The surface this binder covers on its target, a bacterial DUF2141 domain-containing protein, is made mostly of loops. They present phenylalanines, leucines and prolines, with lysines scattered among them and a little nonpolar strand surface alongside.

Target sequence: MKRSLLMRNIAFGLLFTLIGFSYSFRIPSKKGNHSLSVNVESLRNSEGHVMFVLYNTQDALPDKELNKYFKKNRGAITEGSSTATFHQLVPGEYAVSIFHDENNDGEIEKGLFLPKEGLGFSNFQSISPTNKPSFDKASFKLTEDTTIQVKMIYFK

The starting design, a 64-residue minibinder with four helices: DEEEEREREFEKKIAEAKEFEEKYGPGAAGKVLEENEEGLKAWLALFLRAEQIERFIKYLKERQ

Structure prediction before any mutation:
Amino acid sequence: MKRSLLMRNIAFGLLFTLIGFSYSFRIPSKKGNHSLSVNVESLRNSEGHVMFVLYNTQDALPDKELNKYFKKNRGAITEGSSTATFHQLVPGEYAVSIFHDENNDGEIEKGLFLPKEGLGFSNFQSISPTNKPSFDKASFKLTEDTTIQVKMIYFK
Amino acid sequence: DEEEEREREFEKKIAEAKEFEEKYGPGAAGKVLEENEEGLKAWLALFLRAEQIERFIKYLKERQ
Repeated sequence: MKRSLLMRNIAFGLLFTLIGFSYSFRIPSKKGNHSLSVNVESLRNSEGHVMFVLYNTQDALPDKELNKYFKKNRGAITEGSSTATFHQLVPGEYAVSIFHDENNDGEIEKGLFLPKEGLGFSNFQSISPTNKPSFDKASFKLTEDTTIQVKMIYFK
Repeated sequence: DEEEEREREFEKKIAEAKEFEEKYGPGAAGKVLEENEEGLKAWLALFLRAEQIERFIKYLKERQ
């Protein structure tokens, strides 16, 4: 079999990592010592930057006003890809949203019918009336240093 | 209450469609629907319940 087919299968496997965790609950450590790296690939262009937004609160998503987040980071875009890392995280449940800020204004354009800018959520390959973003669907459990992949979804 | 909040979101989207058509002419919102129904539905899913999205789409189709 050609190496290109094997690489595609490996890439698909990476989209489903770390979904099932142990359900032992403990009060989280007061001091966080884990990191979360978030990767995004296949961006429409390399203009602007990607905003990476971290949530740890139920009912925070989709956070239309960008005011319910725990932390946020910017990622430069290189050849259609971007990465950001969140440090010093306590063990717990988190969700990530991303948006492609093509004009560097830090906002998703409002008042237009369809925004130009892309948006994504952890554990989401698509957004639809029957697959709506929520913390429960987007969340994952963090118990060690972790890397995830998030898909950017463009509406236009 | 919750029902009132859901209706306010729907009415806000209706108002946005009307404002869009005031700016770009009658039928402009319906043209967006024709050109990119999946994208519009995905965008509306961030604001509305599934049944409200169906009603909004019907509203746009009836205005064409």

Every structure and every effect on binding here comes from a prediction model, so treat them as plausible guesses rather than measurements.

At the start, binder residues from all four helices gather around the target's Phe113, while helix 3 also lies along the target loop from Ile127 to Pro133. Each candidate is made from, and compared with, the working design, meaning the best one so far.

We begin with Asn36 to Trp, Gly39 to Met and Lys41 to Tyr, which give a far poorer predicted binder. Asn36 had rested on the target's Leu114 and hydrogen-bonded to its Phe155 backbone, Gly39 had grazed the same residues, and Lys41 had leaned on target Pro129. The candidate cannot be placed reliably, perhaps because of the combined bulk.

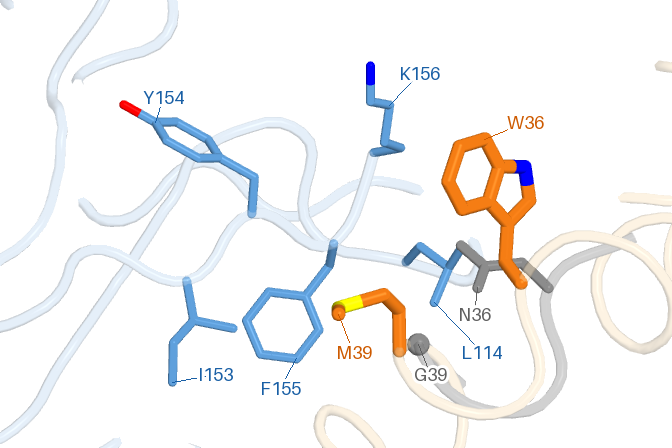
Asn36 to Trp and Gly39 to Met near target Leu114 and Phe155, with old side chains gray, new ones orange and target residues blue. These views use one predicted model apiece and draw its polar contacts as dashes; the description keeps to bonds found in a majority of the models.

Ala29 to Glu with Ala45 to Pro makes a much poorer predicted binder, with no dependable position on the target. Ala29 had touched target Phe113, whose nonpolar ring is an unlikely partner for a charge. Ala45 had sat against target Ser128 and formed a backbone hydrogen bond to Lys132, and proline may distort that turn of helix 3.

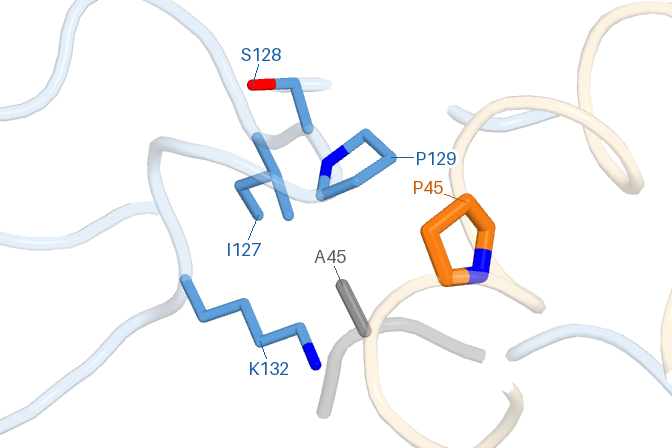
Ala45 to Pro beside target Ser128 and Lys132.

With Leu40 to Tyr and Phe47 to Leu, the candidate is a far poorer predicted binder. These helix 3 residues had met the target's Phe113 and Lys64, respectively. The new arrangement is uncertain, but tyrosine may crowd Phe113 while leucine covers less of the lysine.

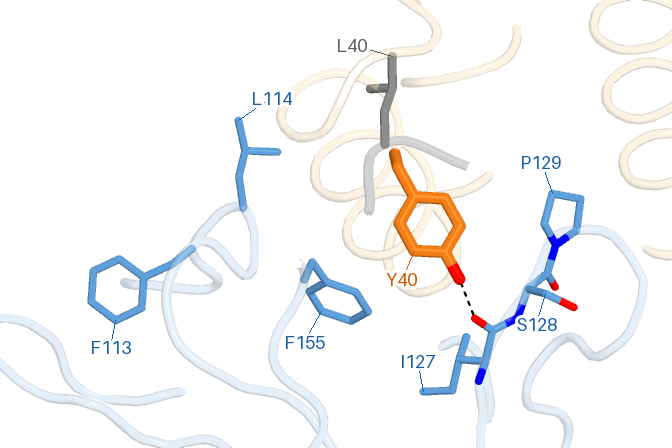
Leu40 to Tyr near target Phe113 and Leu114.

Next come Lys41 to Gly, Ala45 to Leu and Leu60 to Lys, and the result is a much poorer predicted binder. Their former contacts with the target's Pro129, Ser128 and Phe113 give way to no clear interface. Glycine could loosen helix 3, leucine could crowd the target loop, and lysine would bring charge to a nonpolar cluster.

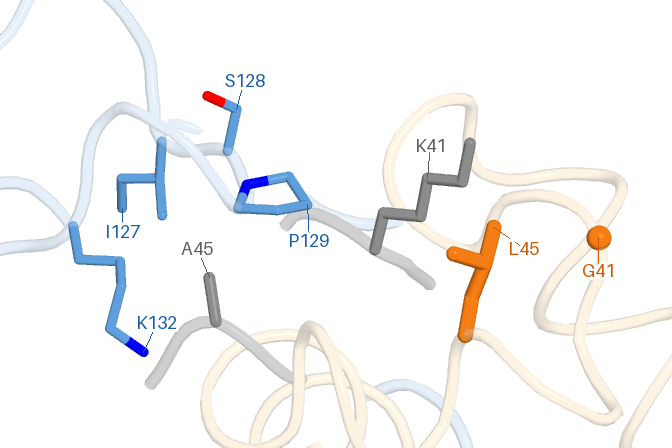
Ala45 to Leu and Lys41 to Gly, overlaid on the working design's pose, near target Ser128 and Pro129.

Ala29 to His, Leu46 to Tyr and Leu48 to Lys yield a far poorer predicted binder. Ala29 had adjoined target Phe113, and the Leu48 backbone had hydrogen-bonded to target Lys132. Leu46 had nestled among the target's Phe121, Ile127 and Pro133, a greasy patch that may not suit tyrosine's shape or hydroxyl, though no trustworthy complex emerges to show it.

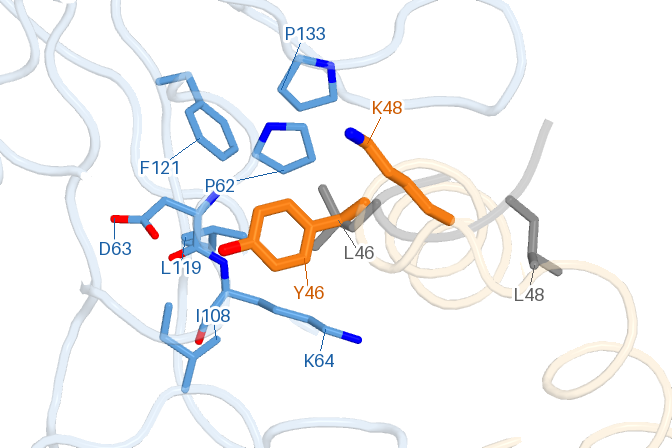
Leu46 to Tyr and Leu48 to Lys, with target Leu119, Phe121 and Pro133.

Combining Ala17 to Ile, Asn36 to Tyr and Ala45 to Pro produces a much poorer predicted binder whose placement is unresolved. The original residues had touched the target's Phe113, Leu114 and Ser128, respectively. Proline in helix 3 is again a suspect, but its effect cannot be separated from the others.

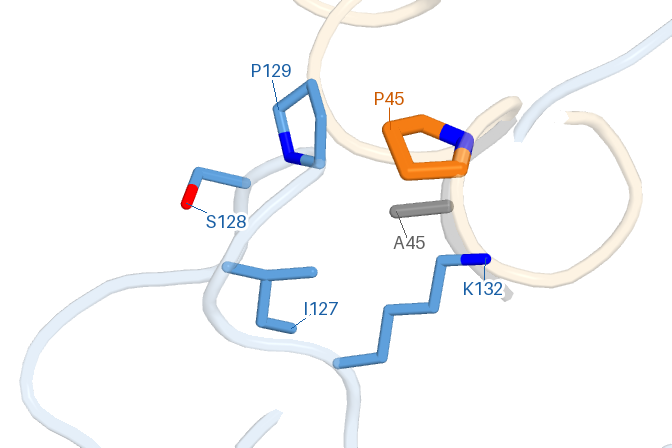
Ala45 to Pro alongside target Ile127, Ser128, Pro129 and Lys132.

The candidate carrying Ala17 to Asp, Val32 to Thr and Phe56 to Leu is a far poorer predicted binder. All three positions had helped enclose target Phe113, with Val32 also reaching target Leu114. A more polar, less aromatic lining plausibly explains why it finds no convincing fit.

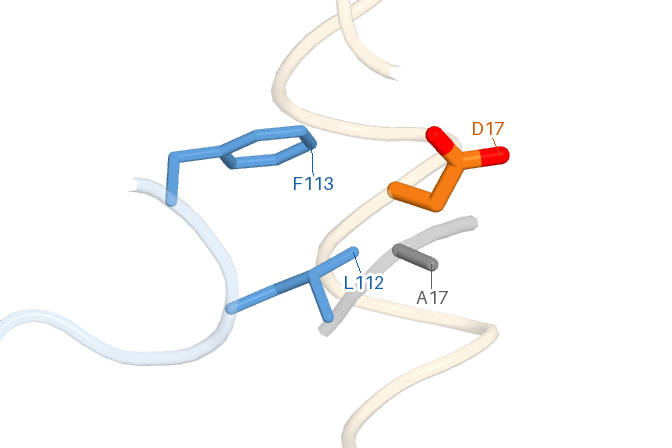
Ala17 to Asp beside target Leu112 and Phe113.

Changing Glu9 to Lys, Ala42 to Ser and Leu48 to Arg gives a much poorer predicted binder, with no reliable contacts to inspect. Glu9 had formed a salt bridge with target Lys64, and the Leu48 backbone had bonded to target Lys132, so both new positive charges may face repulsion. Serine would also add a hydroxyl where Ala42 met the target's nonpolar Ile127 and Phe155.

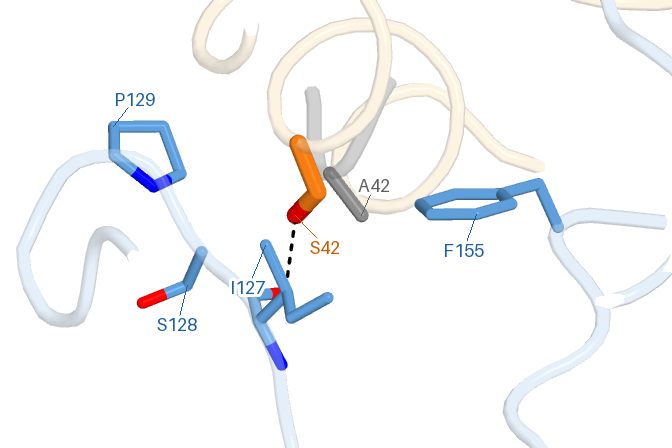
Ala42 to Ser near target Ile127 and Phe155.

Glu9 to Phe, Asn36 to Glu and Leu46 to Glu add up to a far poorer predicted binder, and where it would sit is unclear. The mutations replace the partners of target Lys64 and the Phe155 backbone, but the likelier cost is burying a charge where Leu46 met target Phe121, Ile127 and Pro133.

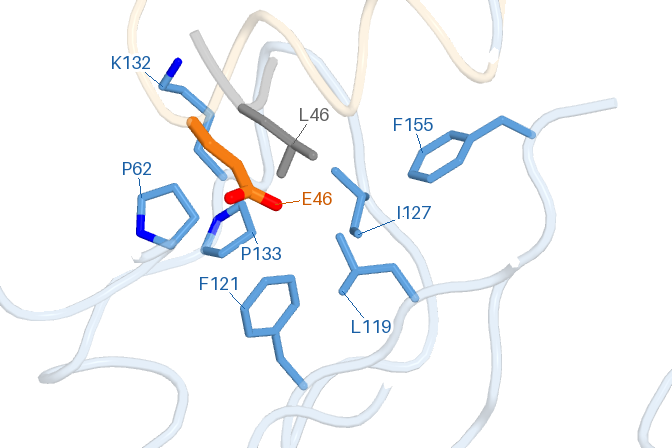
Leu46 to Glu, overlaid on the working design's pose, near target Phe121, Ile127 and Pro133.

Pairing Asn36 to Ala with Ile53 to Glu results in a much poorer predicted binder. Alanine offers target Leu114 less surface than asparagine did, and glutamate puts a charge where Ile53 lay against target Pro129. Either could account for the lack of a well-defined complex.

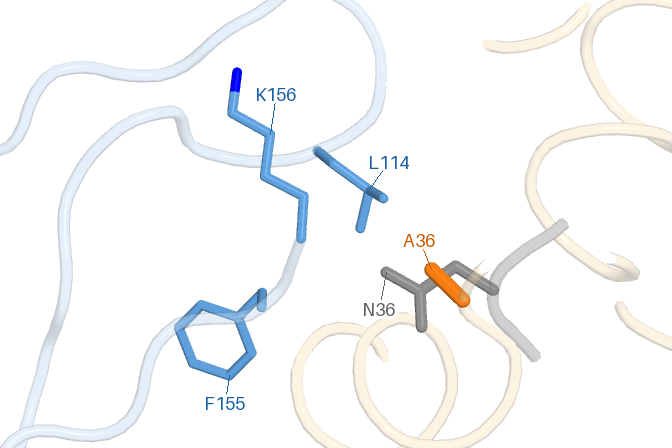
Asn36 to Ala near target Leu114, Phe155 and Lys156.

After Trp43 to Tyr and Leu46 to Arg, the candidate is a far poorer predicted binder with no settled position. Trp43 had spanned the target's Leu114, Pro115 and Phe155 while hydrogen-bonding to the Phe113 backbone. Tyrosine probably cannot reproduce that geometry, and arginine seems ill suited to the oily surroundings of Leu46.

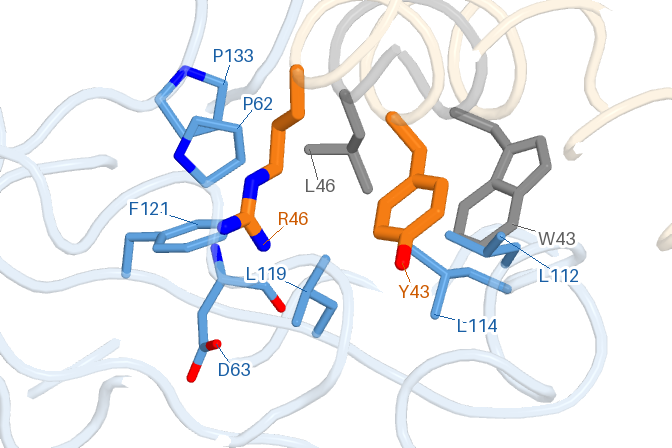
Trp43 to Tyr and Leu46 to Arg, with target Leu114, Leu119 and Phe121.

Asn36 to Tyr with Ala50 to Glu makes a better predicted binder. In the binder loop before helix 3, Tyr36 gives up the hydrogen bond to target Phe155 but lies against both Leu114 and Lys156. On helix 4, Glu50 rests on target Pro129, which alanine had only brushed. The longer side chains probably help by covering more surface, though neither can be credited alone. This becomes the working design.

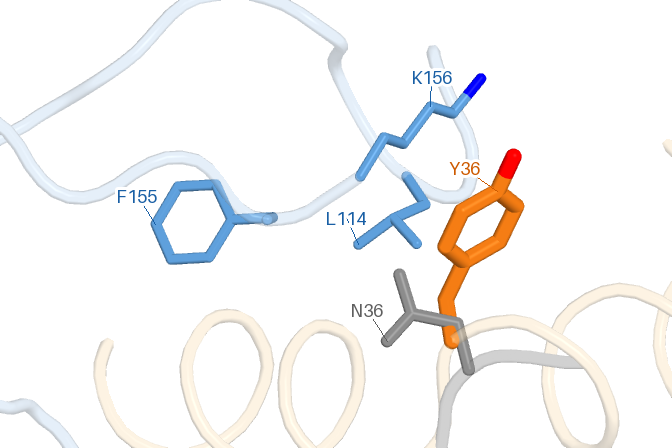
Asn36 to Tyr near target Leu114, Phe155 and Lys156.

From there, Leu40 to Phe and Ala45 to Gly give a far poorer predicted binder that cannot be positioned with confidence. In the working design, Leu40 contacts target Phe113 and Leu114, while Ala45 only skims the target loop around Ser128. A rigid ring may fit badly at the first site, and glycine may weaken the helix at the second.

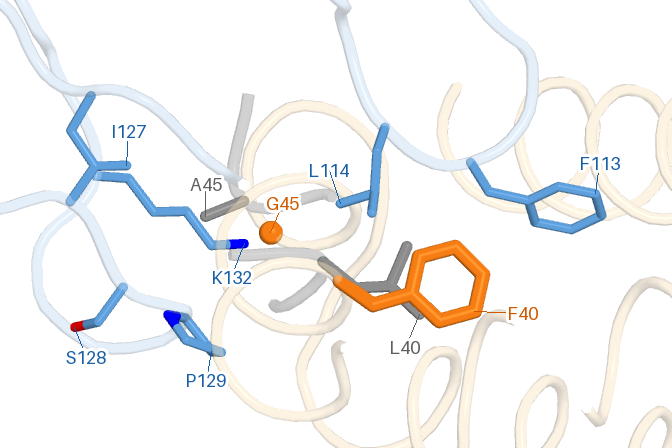
Leu40 to Phe and Ala45 to Gly, with target Phe113, Leu114 and Ser128.

Mutating Phe20 to Val and Ala29 to Trp yields a poorer predicted binder. Both new residues still touch target Phe113, but the binder's Ala17 and Leu40 lose contact with it, and Val32 parts from target Leu114. Moving bulk from helix 1 to helix 2 seems to disturb how that target loop is seated.

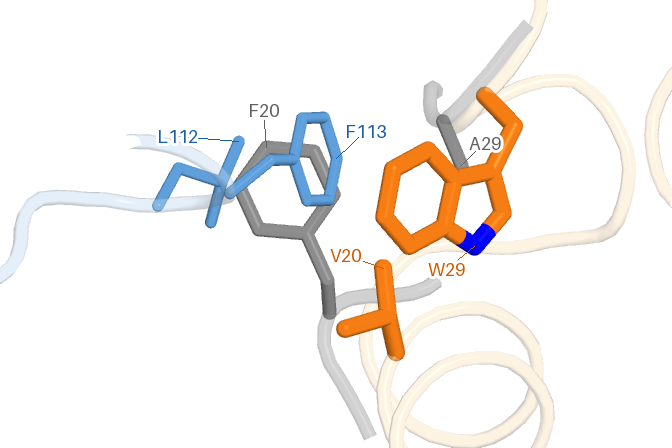
Phe20 to Val and Ala29 to Trp beside target Leu112 and Phe113.

Together, Ala17 to Ser, Leu40 to Ile and Phe47 to Leu make a much poorer predicted binder. Ser17 and Ile40 keep their predecessors' contacts, but Leu47 scarcely reaches target Lys64. Elsewhere, Val32 loses target Leu114 and Leu60 loses target Phe113, while Phe20 gains target Leu112 and Trp43 gains target Lys110 and Leu119. These mixed changes do not readily explain so large a drop.

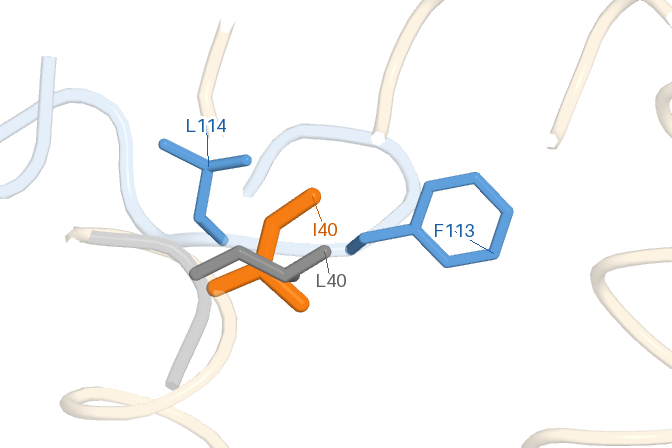
Leu40 to Ile beside target Phe113 and Leu114.

With Ala29 to Val, Ala45 to Arg and Leu46 to Val, we get a far poorer predicted binder and no credible complex. Ala29 had touched target Phe113, and Leu46 had reached the target's Pro62, Leu119, Phe121, Ile127 and Pro133. Valine may be too short for that hollow, and arginine too large to replace Ala45 near target Lys132.

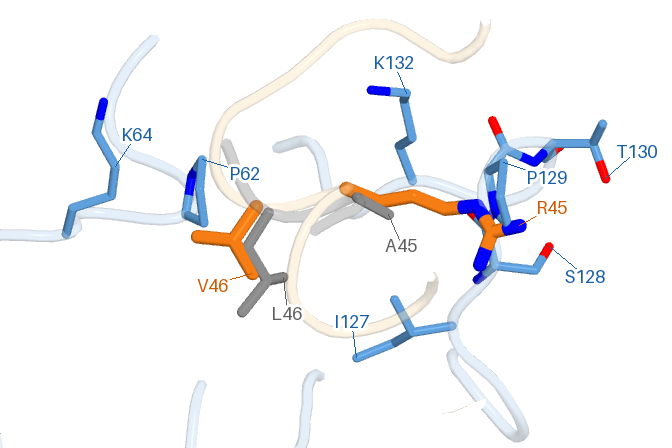
Leu46 to Val and Ala45 to Arg, overlaid on the working design's pose, near target Pro62, Ile127 and Lys132.

The candidate with Glu16 to Val, Phe20 to Tyr and Glu50 to Asn is a better predicted binder. Where Glu16 had hardly met the target, Val16 sits against its Gly111, Leu112 and Phe113, and Tyr20 keeps an aromatic ring on Phe113. Asn50 stays on target Pro129 and adds hydrogen bonds to that residue's backbone and to Lys132. Trp43 and Ala45 also settle against target Lys110 and Lys132, respectively, while Glu9 loses its salt bridge to target Lys64. The added nonpolar cover and hydrogen bonding presumably outweigh that loss, and all three mutations are kept.

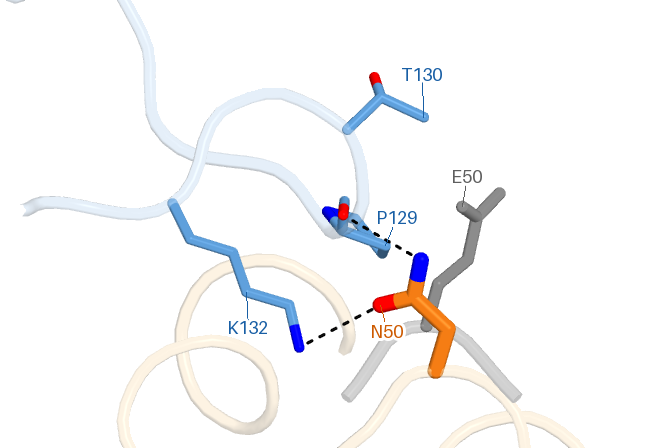
Glu50 to Asn near target Pro129, Thr130 and Lys132.

That candidate is the best overall and a far better predicted binder than the start, with a confidently modelled interface. It differs from the start by Glu16 to Val, Phe20 to Tyr, Asn36 to Tyr and Ala50 to Asn.

Final sequence: DEEEEREREFEKKIAVAKEYEEKYGPGAAGKVLEEYEEGLKAWLALFLRNEQIERFIKYLKERQ

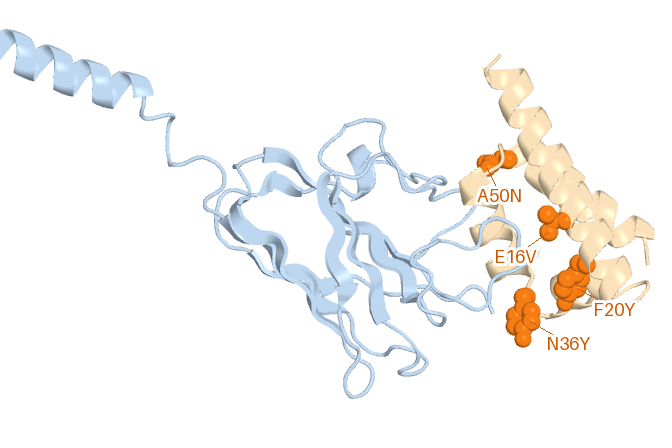
The whole final complex, with the target pale blue, the binder pale orange and the side chains that differ from the start as orange spheres.

What does this target want? The predictions favor a largely nonpolar enclosure for its Phe113, built from the binder's small Ala17 and Ala29, aliphatic Val16, Val32, Leu40 and Leu60, and aromatic Tyr20 and Phe56. Beside it, they favor broad rings, Tyr36 and Trp43, over target Leu114. Along helix 3, the best design keeps alanines at 42 and 45, Leu46 against target Pro133 and Phe47 against target Lys64 and Lys110. On helix 4, it pairs nonpolar Ile53 with hydrogen-bonding Asn50 at target Pro129.

Because the mutations always came in groups, the lesson for any single position is an inference. Still, the predictions argue against putting charge into the nonpolar contacts, rearranging the bulk around target Phe113, replacing the binder's Leu40 or Leu46, or introducing proline or glycine into helix 3. They favor keeping that core and extending contact at its edges, particularly at positions such as 16 and 50, where the starting side chains only just reach the target.